Researcher: The target is a STAS/SEC14 domain-containing protein from Plesiocystis pacifica.

Target sequence: MKHSMQWHDDLLVVAVEGLVKPEEARSLGLQMIEMLSDVRPRLVLLDYTRMTVALSLETRRATREVAEGLTWDRAAIYGITNINRMVLRVLVTLLGMANNTQFFATEAEARAWLQAHHA

Starting minibinder: LKVDAEAIAKVFLDEFKLMVKEAKKKGEKKSKKEILKEFLPMMAIVLYIVLFDPDLPEESKKDAAEIAKAAVKKMKKYIEENSDDDDDD

Co-folded model of the target and the binder:
């Protein structure tokens, strides 16, 4: 799987590359649930700079399936294009996650927002 | 899955505002009304991708129409309230 997920200090950093297959969306979501399970605050940085293809119908279904089990205090997404950004913003809103999930043009802006959280 | 048409319409309004801001940064001489004409097909594509899913009920098409109406209303109101800004160019 070309995608990566690892801790950088107190941030769970997820990098997406190319196309996200349905099984990859499920695997990433389940891995996030496990890695965040005993952590507070739950801070996620999503690097979409290398995502090149819009999410397929099947991948969107898989994302919805795992999203029901995902919780975070803040998730910041950066590096996504105009159309793909709009699709994800609508999807995040439909999933009820808009209050704690935000989109940024740059990694620096995303990190600053995550660091500005207050419990 | 519950659809909040006002929340999604707000997303499109915010994206429209970004498109207006970027056009001004590039020195483009397009009015907000001209930018709206370019934005609407993009919004239609996004709504089609997300809500015209063959596995979703037929009611999802009605949600897309409701969202589009709400978003257009917000963007037209924004244009009316900020018409003086178009003359700043």
């Amino acid at each position: 799987m070309k995608h990566s997920m690892q801790w950088h200090d107190d941030l769970l950093v997820v990098a997406v590359e190319g196309l996200v297959k349905p099984e990859e969306a499920r695997s990433l979501g389940l891995q996030m649930i496990e890695m965040l399970s005993d952590v507070r605050p739950r801070l996620v940085l999503l690097d979409y700079t290398r995502m090149t293809v819009a999410l397929s119908l099947e991948t969107r279904r898989a994302t919805r399936e795992v999203a029901e089990g995902l919780t975070w205090d803040r998730a910041a997404i950066y590096g996504i294009t105009n159309i793909n950004r709009m699709v994800l913003r609508v999807l995040v809103t439909l999933l009820g996650m808009a209050n704690n999930t935000q989109f940024f043009a740059t990694e620096a802006e995303a990190r600053a927002w995550l660091q500005a959280h207050h419990a | 899955l519950k659809v909040d048409a006002e929340a999604i319409a707000k997303v499109f309004l915010d994206e429209f505002k970004l498109m207006v801001k970027e056009a001004k940064k590039k020195g483009e001489k397009k009015s907000k009304k001209e930018i709206l004409k370019e934005f609407l097909p993009m919004m239609a594509i996004v709504l089609y991708i997300v809500l015209f899913d063959p596995d979703l009920p037929e009611e999802s098409k009605k949600d897309a129409a409701e969202i589009a109406k709400a978003a257009v209303k917000k963007m037209k109101k924004y244009i009316e309230e900020n018409s003086d800004d178009d003359d700043d160019d």

Modeller: All structures and effects here come from computation, with nothing measured in a lab.

Researcher: Is it true that the binder mutations P41V/M42E/V46T/L56R would leave binding unaffected?

Modeller: No, predicted binding rises, making this the reference. On binder helix 2, the more polar Thr46 trades target Ile83 and Met86 for Val90, keeping Val87. Glu42 touches target Ile83 as methionine did, while positions 41 and 56 make no lasting contact. No mutation can be credited alone.

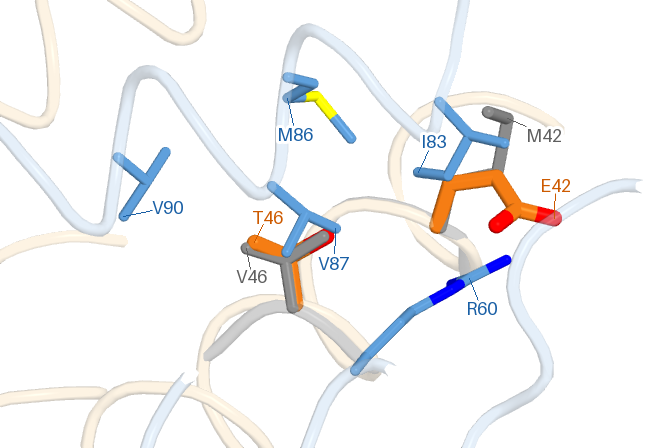
V46T and M42E near target Arg60, Ile83, Met86, Val87 and Val90, with the old binder overlaid on the new pose, old side chains gray, new ones orange and target residues blue. Each close-up shows one of several predicted models, with close polar atoms joined by dashes; the text counts only contacts that most of the models share.

Researcher: Consider L1E/A7I/E15D/E42Q. Does it raise, lower or preserve binding?

Modeller: It lowers predicted binding sharply. On binder helix 1, the shorter Asp15 keeps salt bridges to target Arg85 and Arg89 but loses glutamate's packing against Arg85 and Met86. Glu1 gives up leucine's hydrophobic contact with target Leu94.

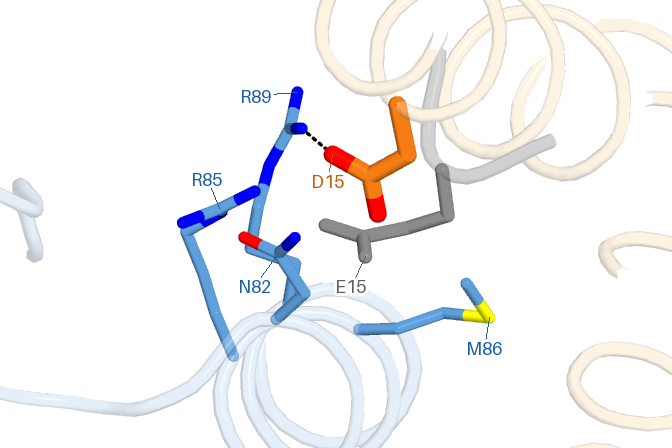
E15D beside target Arg85, Met86 and Arg89.

Researcher: How would V3I/F39W change the interaction?

Modeller: It is predicted to weaken it. Binder Ile3 retains target Leu94, but Trp39 only grazes target Met86, where phenylalanine nestled. The larger ring may fit poorly.

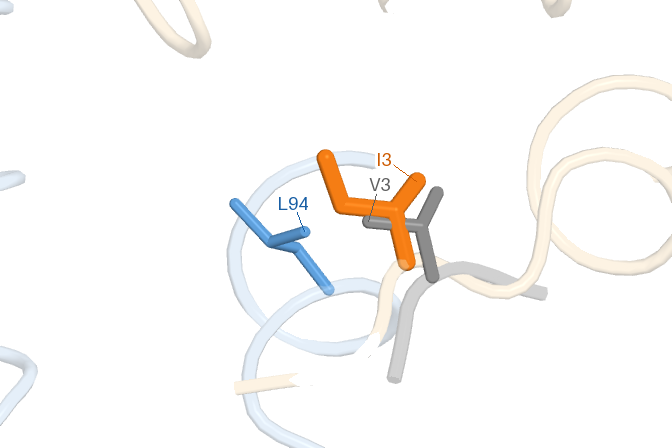
V3I beside target Leu94.

Researcher: After A7D/F12M/L18D/I49D, does the binder attach better?

Modeller: No, far less well in the model, despite new salt bridges from binder Asp18 to target Arg89 and Asp49 to target Arg60. These may not repay the cost of putting charge beside target Leu57, where binder Ile49 packed.

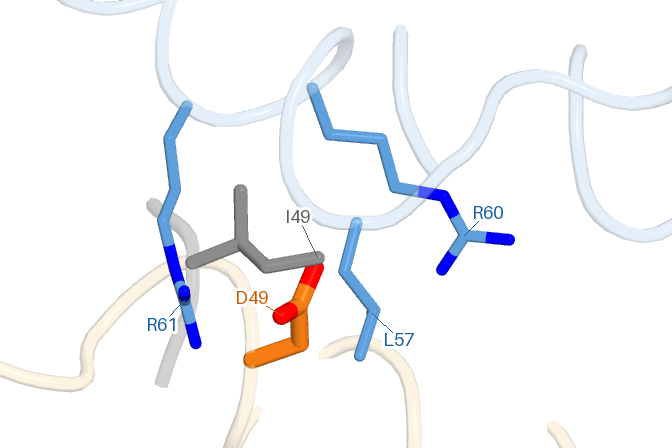
I49D among target Leu57, Arg60 and Arg61.

Researcher: True or false: F12M/L51F makes the binder weaker.

Modeller: True, as predicted. Binder Met12 keeps target Met86 but loses Val90, which phenylalanine covered. Phe51 reaches that valine, while binder Val3 slips off target Leu94.

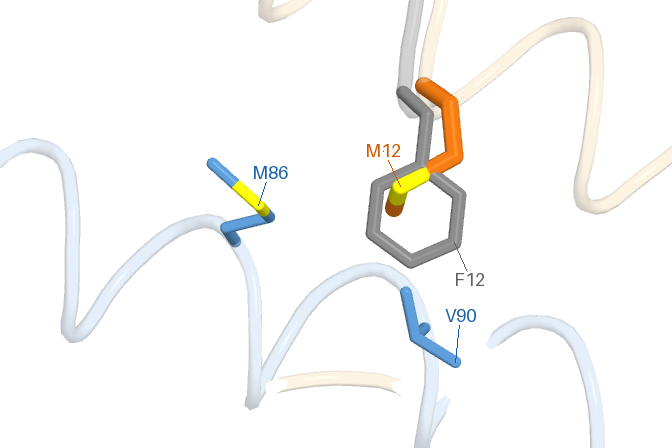
F12M beside target Met86 and Val90.

Researcher: What does V11F/E15Q/I49L/F52I do to binding?

Modeller: It greatly weakens predicted binding, and no reliable pose emerges. Neutral Gln15 cannot form the binder's salt bridges to target Arg85 and Arg89, a plausible cause among several.

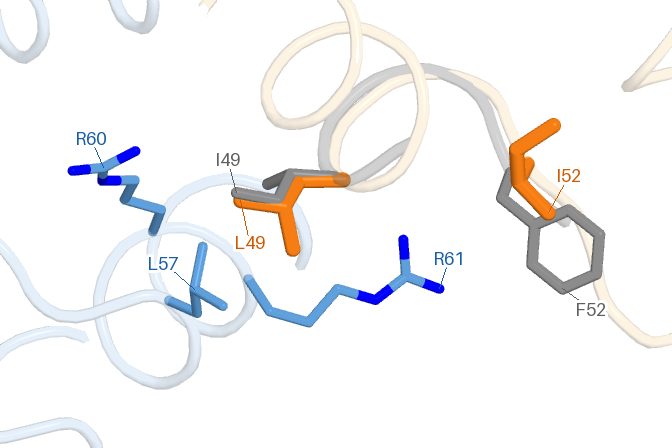
I49L and F52I overlaid on the reference pose near target Leu57, Arg60 and Arg61.

Researcher: Would F12W/E15L leave binding unaffected?

Modeller: No, computed binding drops steeply, and the binder's placement is uncertain. Leu15 removes the charge facing the target arginines, and Trp12 may crowd target Met86 and Val90.

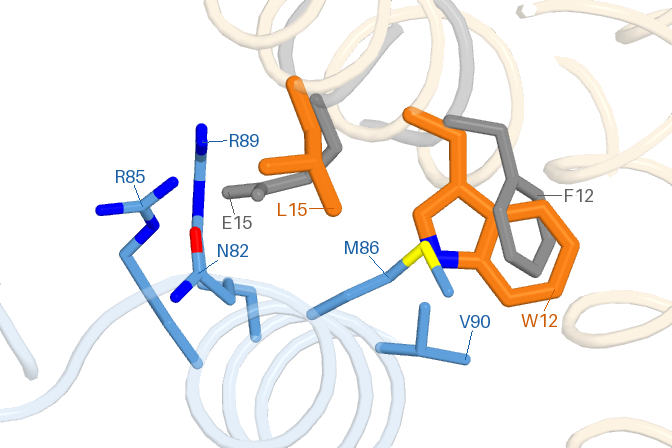
F12W and E15L overlaid on the reference pose near target Arg85, Met86, Arg89 and Val90.

Researcher: Consider V3K/E22N/F39L/I49T. Is binding raised, lowered or preserved?

Modeller: Lowered, the model says. Binder Leu39 and Thr49 keep their partners, but Lys3 and Leu1 both leave target Leu94. Lysine probably suits that greasy surface less than valine.

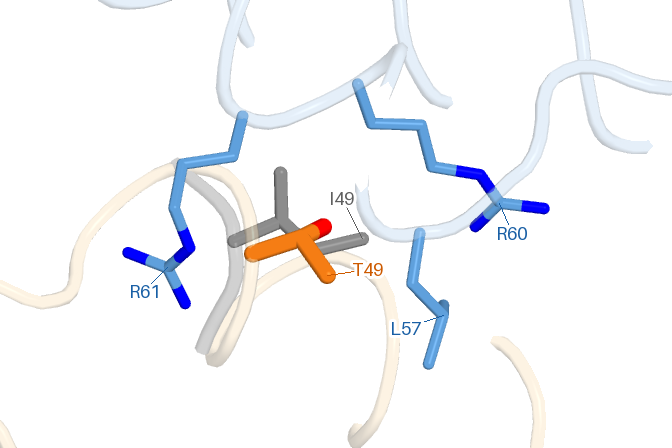
I49T near target Leu57, Arg60 and Arg61.

Researcher: How would I8V/T46V/F52P/K61A alter the interaction?

Modeller: It is expected to weaken it. Binder Val8 keeps isoleucine's partners, and restoring Val46 regains target Ile83 and Met86. However, binder Leu1 loses target Leu94, and Val50 loses target Leu91. The contacts give no clear explanation.

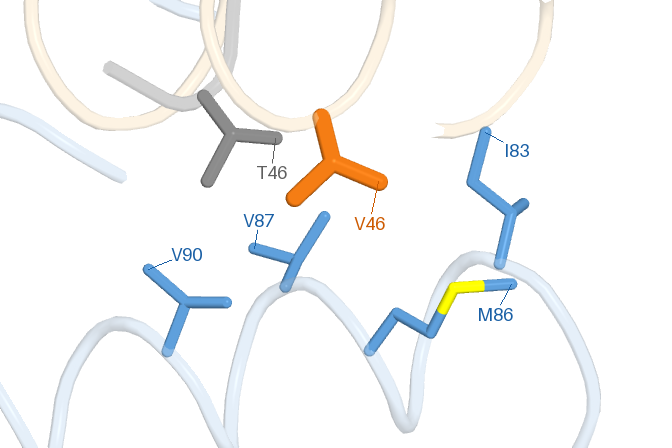
T46V among target Ile83, Met86, Val87 and Val90.

Researcher: Does the binder hold on better after E15K/E22P?

Modeller: No, its predicted hold is much poorer. Binder Lys15 still touches target Met86, but the salt bridges vanish, and its positive charge probably repels the arginines. Pro22 may also distort helix 1.

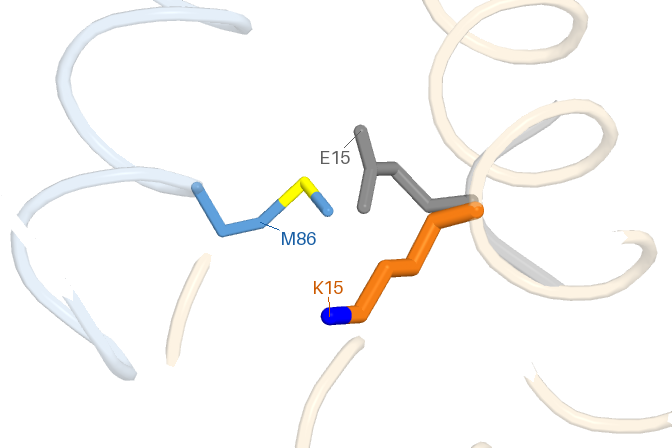
E15K beside target Met86, with the old binder overlaid on the new pose.

Researcher: True or false: A7V/E15K weakens binding.

Modeller: True, by a wide predicted margin, with no dependable pose. Binder Ala7 only brushed target Thr93, and this time there is no new proline, so the reversed charge is the likelier cause.

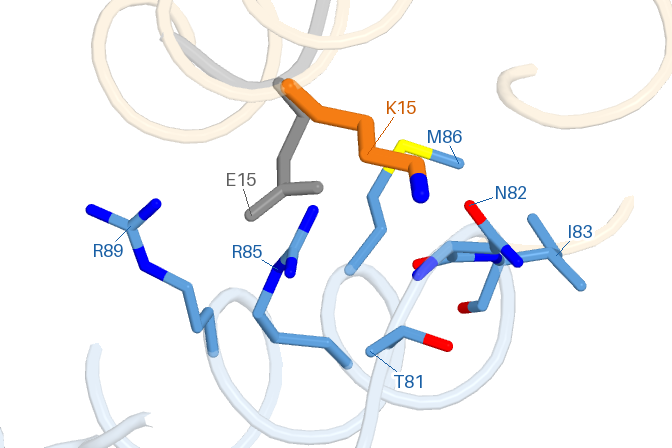
E15K overlaid on the reference pose near target Arg85, Met86 and Arg89.

Researcher: What does V3W/A7I do?

Modeller: It weakens modelled binding. Binder Trp3 rests on target Leu94 as valine did, and Ile7 still just skims target Thr93. The added bulk finds no new partner, though that doesn't explain the drop.

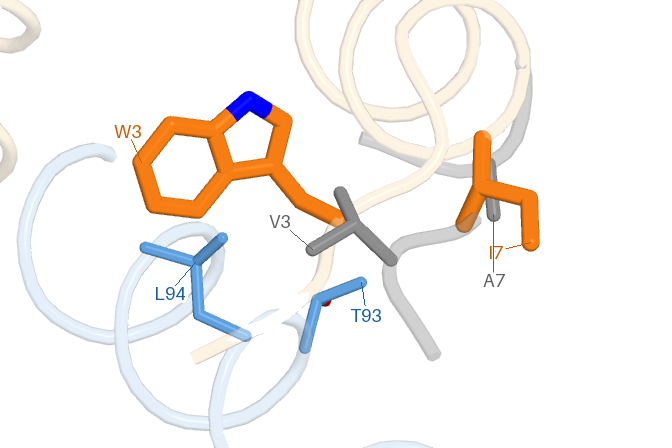
V3W and A7I beside target Thr93 and Leu94.

Researcher: Is it true that F12L/F39K would leave binding unchanged?

Modeller: No, predicted binding falls, even as binder Glu42 gains a salt bridge to target Arg60. Leu12 preserves the contacts with target Met86 and Val90, whereas Lys39 abandons Met86. Losing that aromatic packing may be the cost.

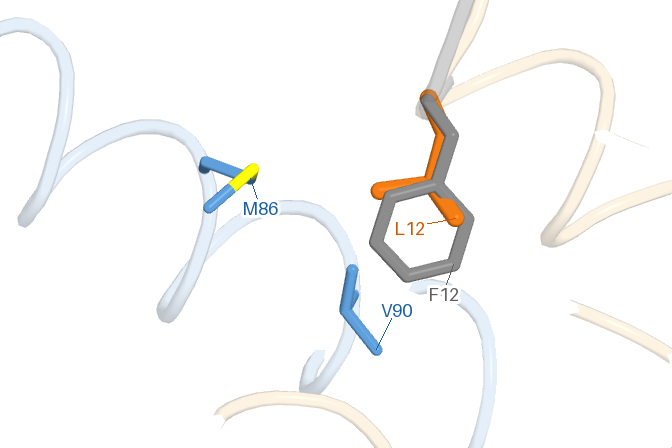
F12L against target Met86 and Val90.

Researcher: Consider E15D/E42L/T46Y/F52D. Which way does binding go?

Modeller: Far down in the prediction, with no trustworthy pose. The binder's acid at position 15 is shortened again, and tyrosine may be too large where Thr46 met target Val87 and Val90.

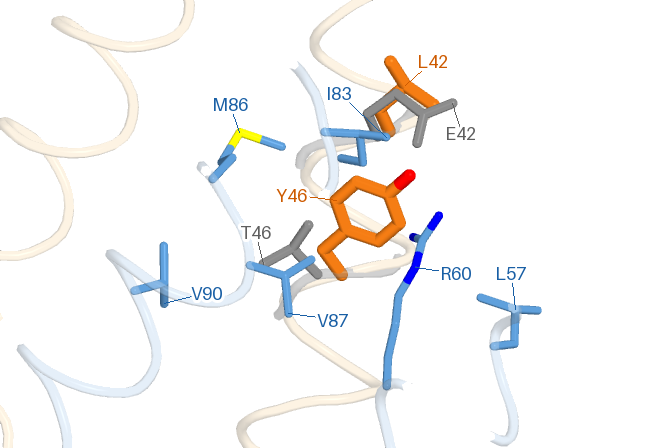
T46Y and E42L overlaid on the reference pose near target Arg60, Ile83, Val87 and Val90.

Researcher: How would A7Q/E15D change the interaction?

Modeller: It would weaken it greatly, by prediction. Binder Gln7 now packs against target Thr93, but Asp15 bridges only to target Arg89, losing Arg85 and Met86. Length seems to matter alongside charge.

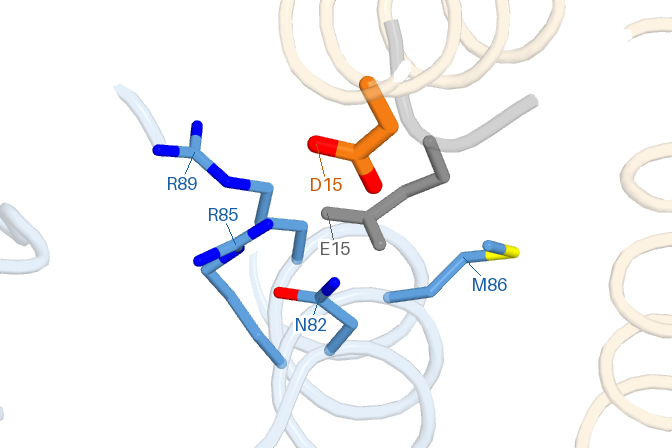
E15D near target Arg85, Met86 and Arg89.

Researcher: After F12M/E42T, does the binder attach better?

Modeller: No, less well in the model. Binder Thr42 keeps target Ile83 and adds Met86, but gives up the negative charge, while Met12 again loses target Val90. Either could contribute.

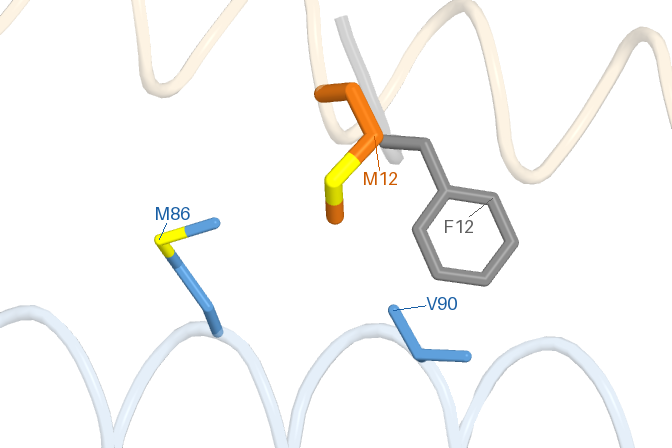
F12M near target Met86 and Val90.

Researcher: True or false: F12L/E81D makes a weaker binder.

Modeller: False, it is predicted to be stronger and becomes the reference. Binder Leu12 keeps target Met86 and Val90, while Asp81, on helix 3, has no stable target contact. Binder Leu18 now packs against target Arg85, Met19 meets Ile83, and Glu42 bridges to Arg60, although binder Thr46 and Val50 leave Val90. The smaller leucine may let the helices settle differently, with Phe39 retained this time, but its effect isn't isolated.

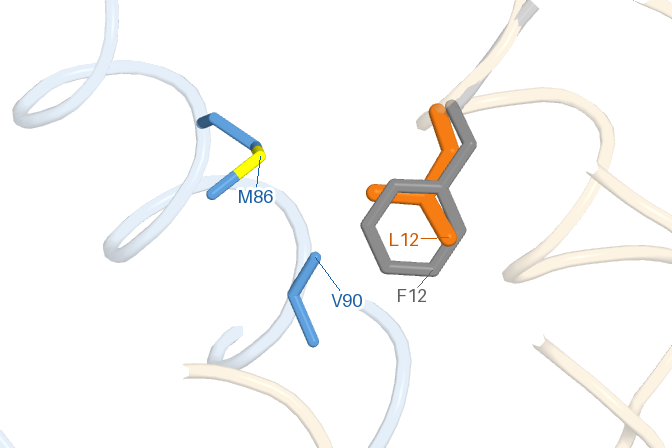
F12L beside target Met86 and Val90.

Researcher: What does E15V/M19L/I45T/T46D do to binding?

Modeller: It severely weakens predicted binding, leaving the pose unresolved. Binder Val15 cannot form salt bridges. Asp46 puts charge where threonine lay against target Met86 and Val87 and hydrogen-bonded to Arg60, and Thr45 offers target Leu57 less hydrophobic surface than isoleucine.

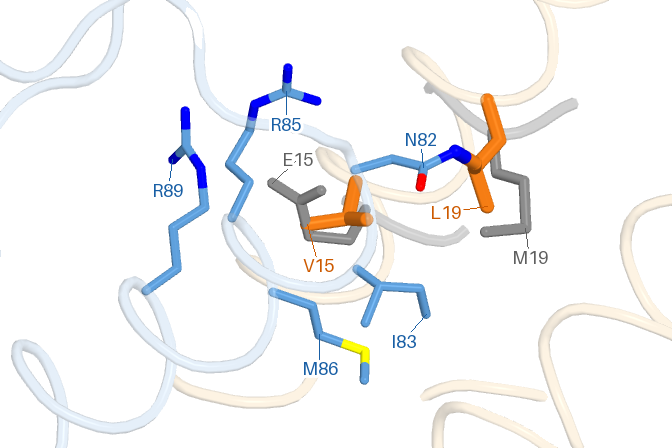
E15V and M19L near target Ile83, Arg85, Met86 and Arg89.

Researcher: Which design is best overall?

Modeller: The reference from round 17, carrying P41V/M42E/V46T/L56R and F12L/E81D. It is predicted to bind far better than the start, with a confidently modelled interface.

Final sequence: LKVDAEAIAKVLLDEFKLMVKEAKKKGEKKSKKEILKEFLVEMAITLYIVLFDPDRPEESKKDAAEIAKAAVKKMKKYIEDNSDDDDDD

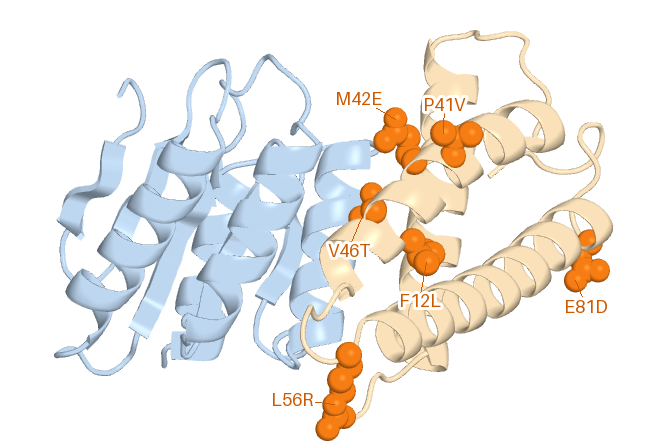
The final complex, with the target pale blue, the binder pale orange and side chains that differ from the start as orange spheres.

Researcher: What does this target want from a binder?

Modeller: The predictions most clearly favor glutamate at binder position 15, long enough to pack against target Met86 while pairing with Arg85 and Arg89. Every variant replacing it fares far worse, though each carries other mutations too.

They also favor moderately sized hydrophobic side chains along the target's nonpolar surface: binder Val3 on Leu94, Ile8 on Val90, Thr93 and Leu94, Leu12 on Met86 and Val90, Phe39 on Met86, and Ile45 and Ile49 on Leu57. Binder Glu42 and the small Thr46 supply polar partners for target Arg60, and Glu22 pairs with Arg85.

They disfavor variants with lysine at binder positions 3 or 39, aspartate at 46 or 49, methionine at 12, or larger aromatic rings at 3, 12, 39 or 46. Extra salt bridges alone don't ensure better predicted binding.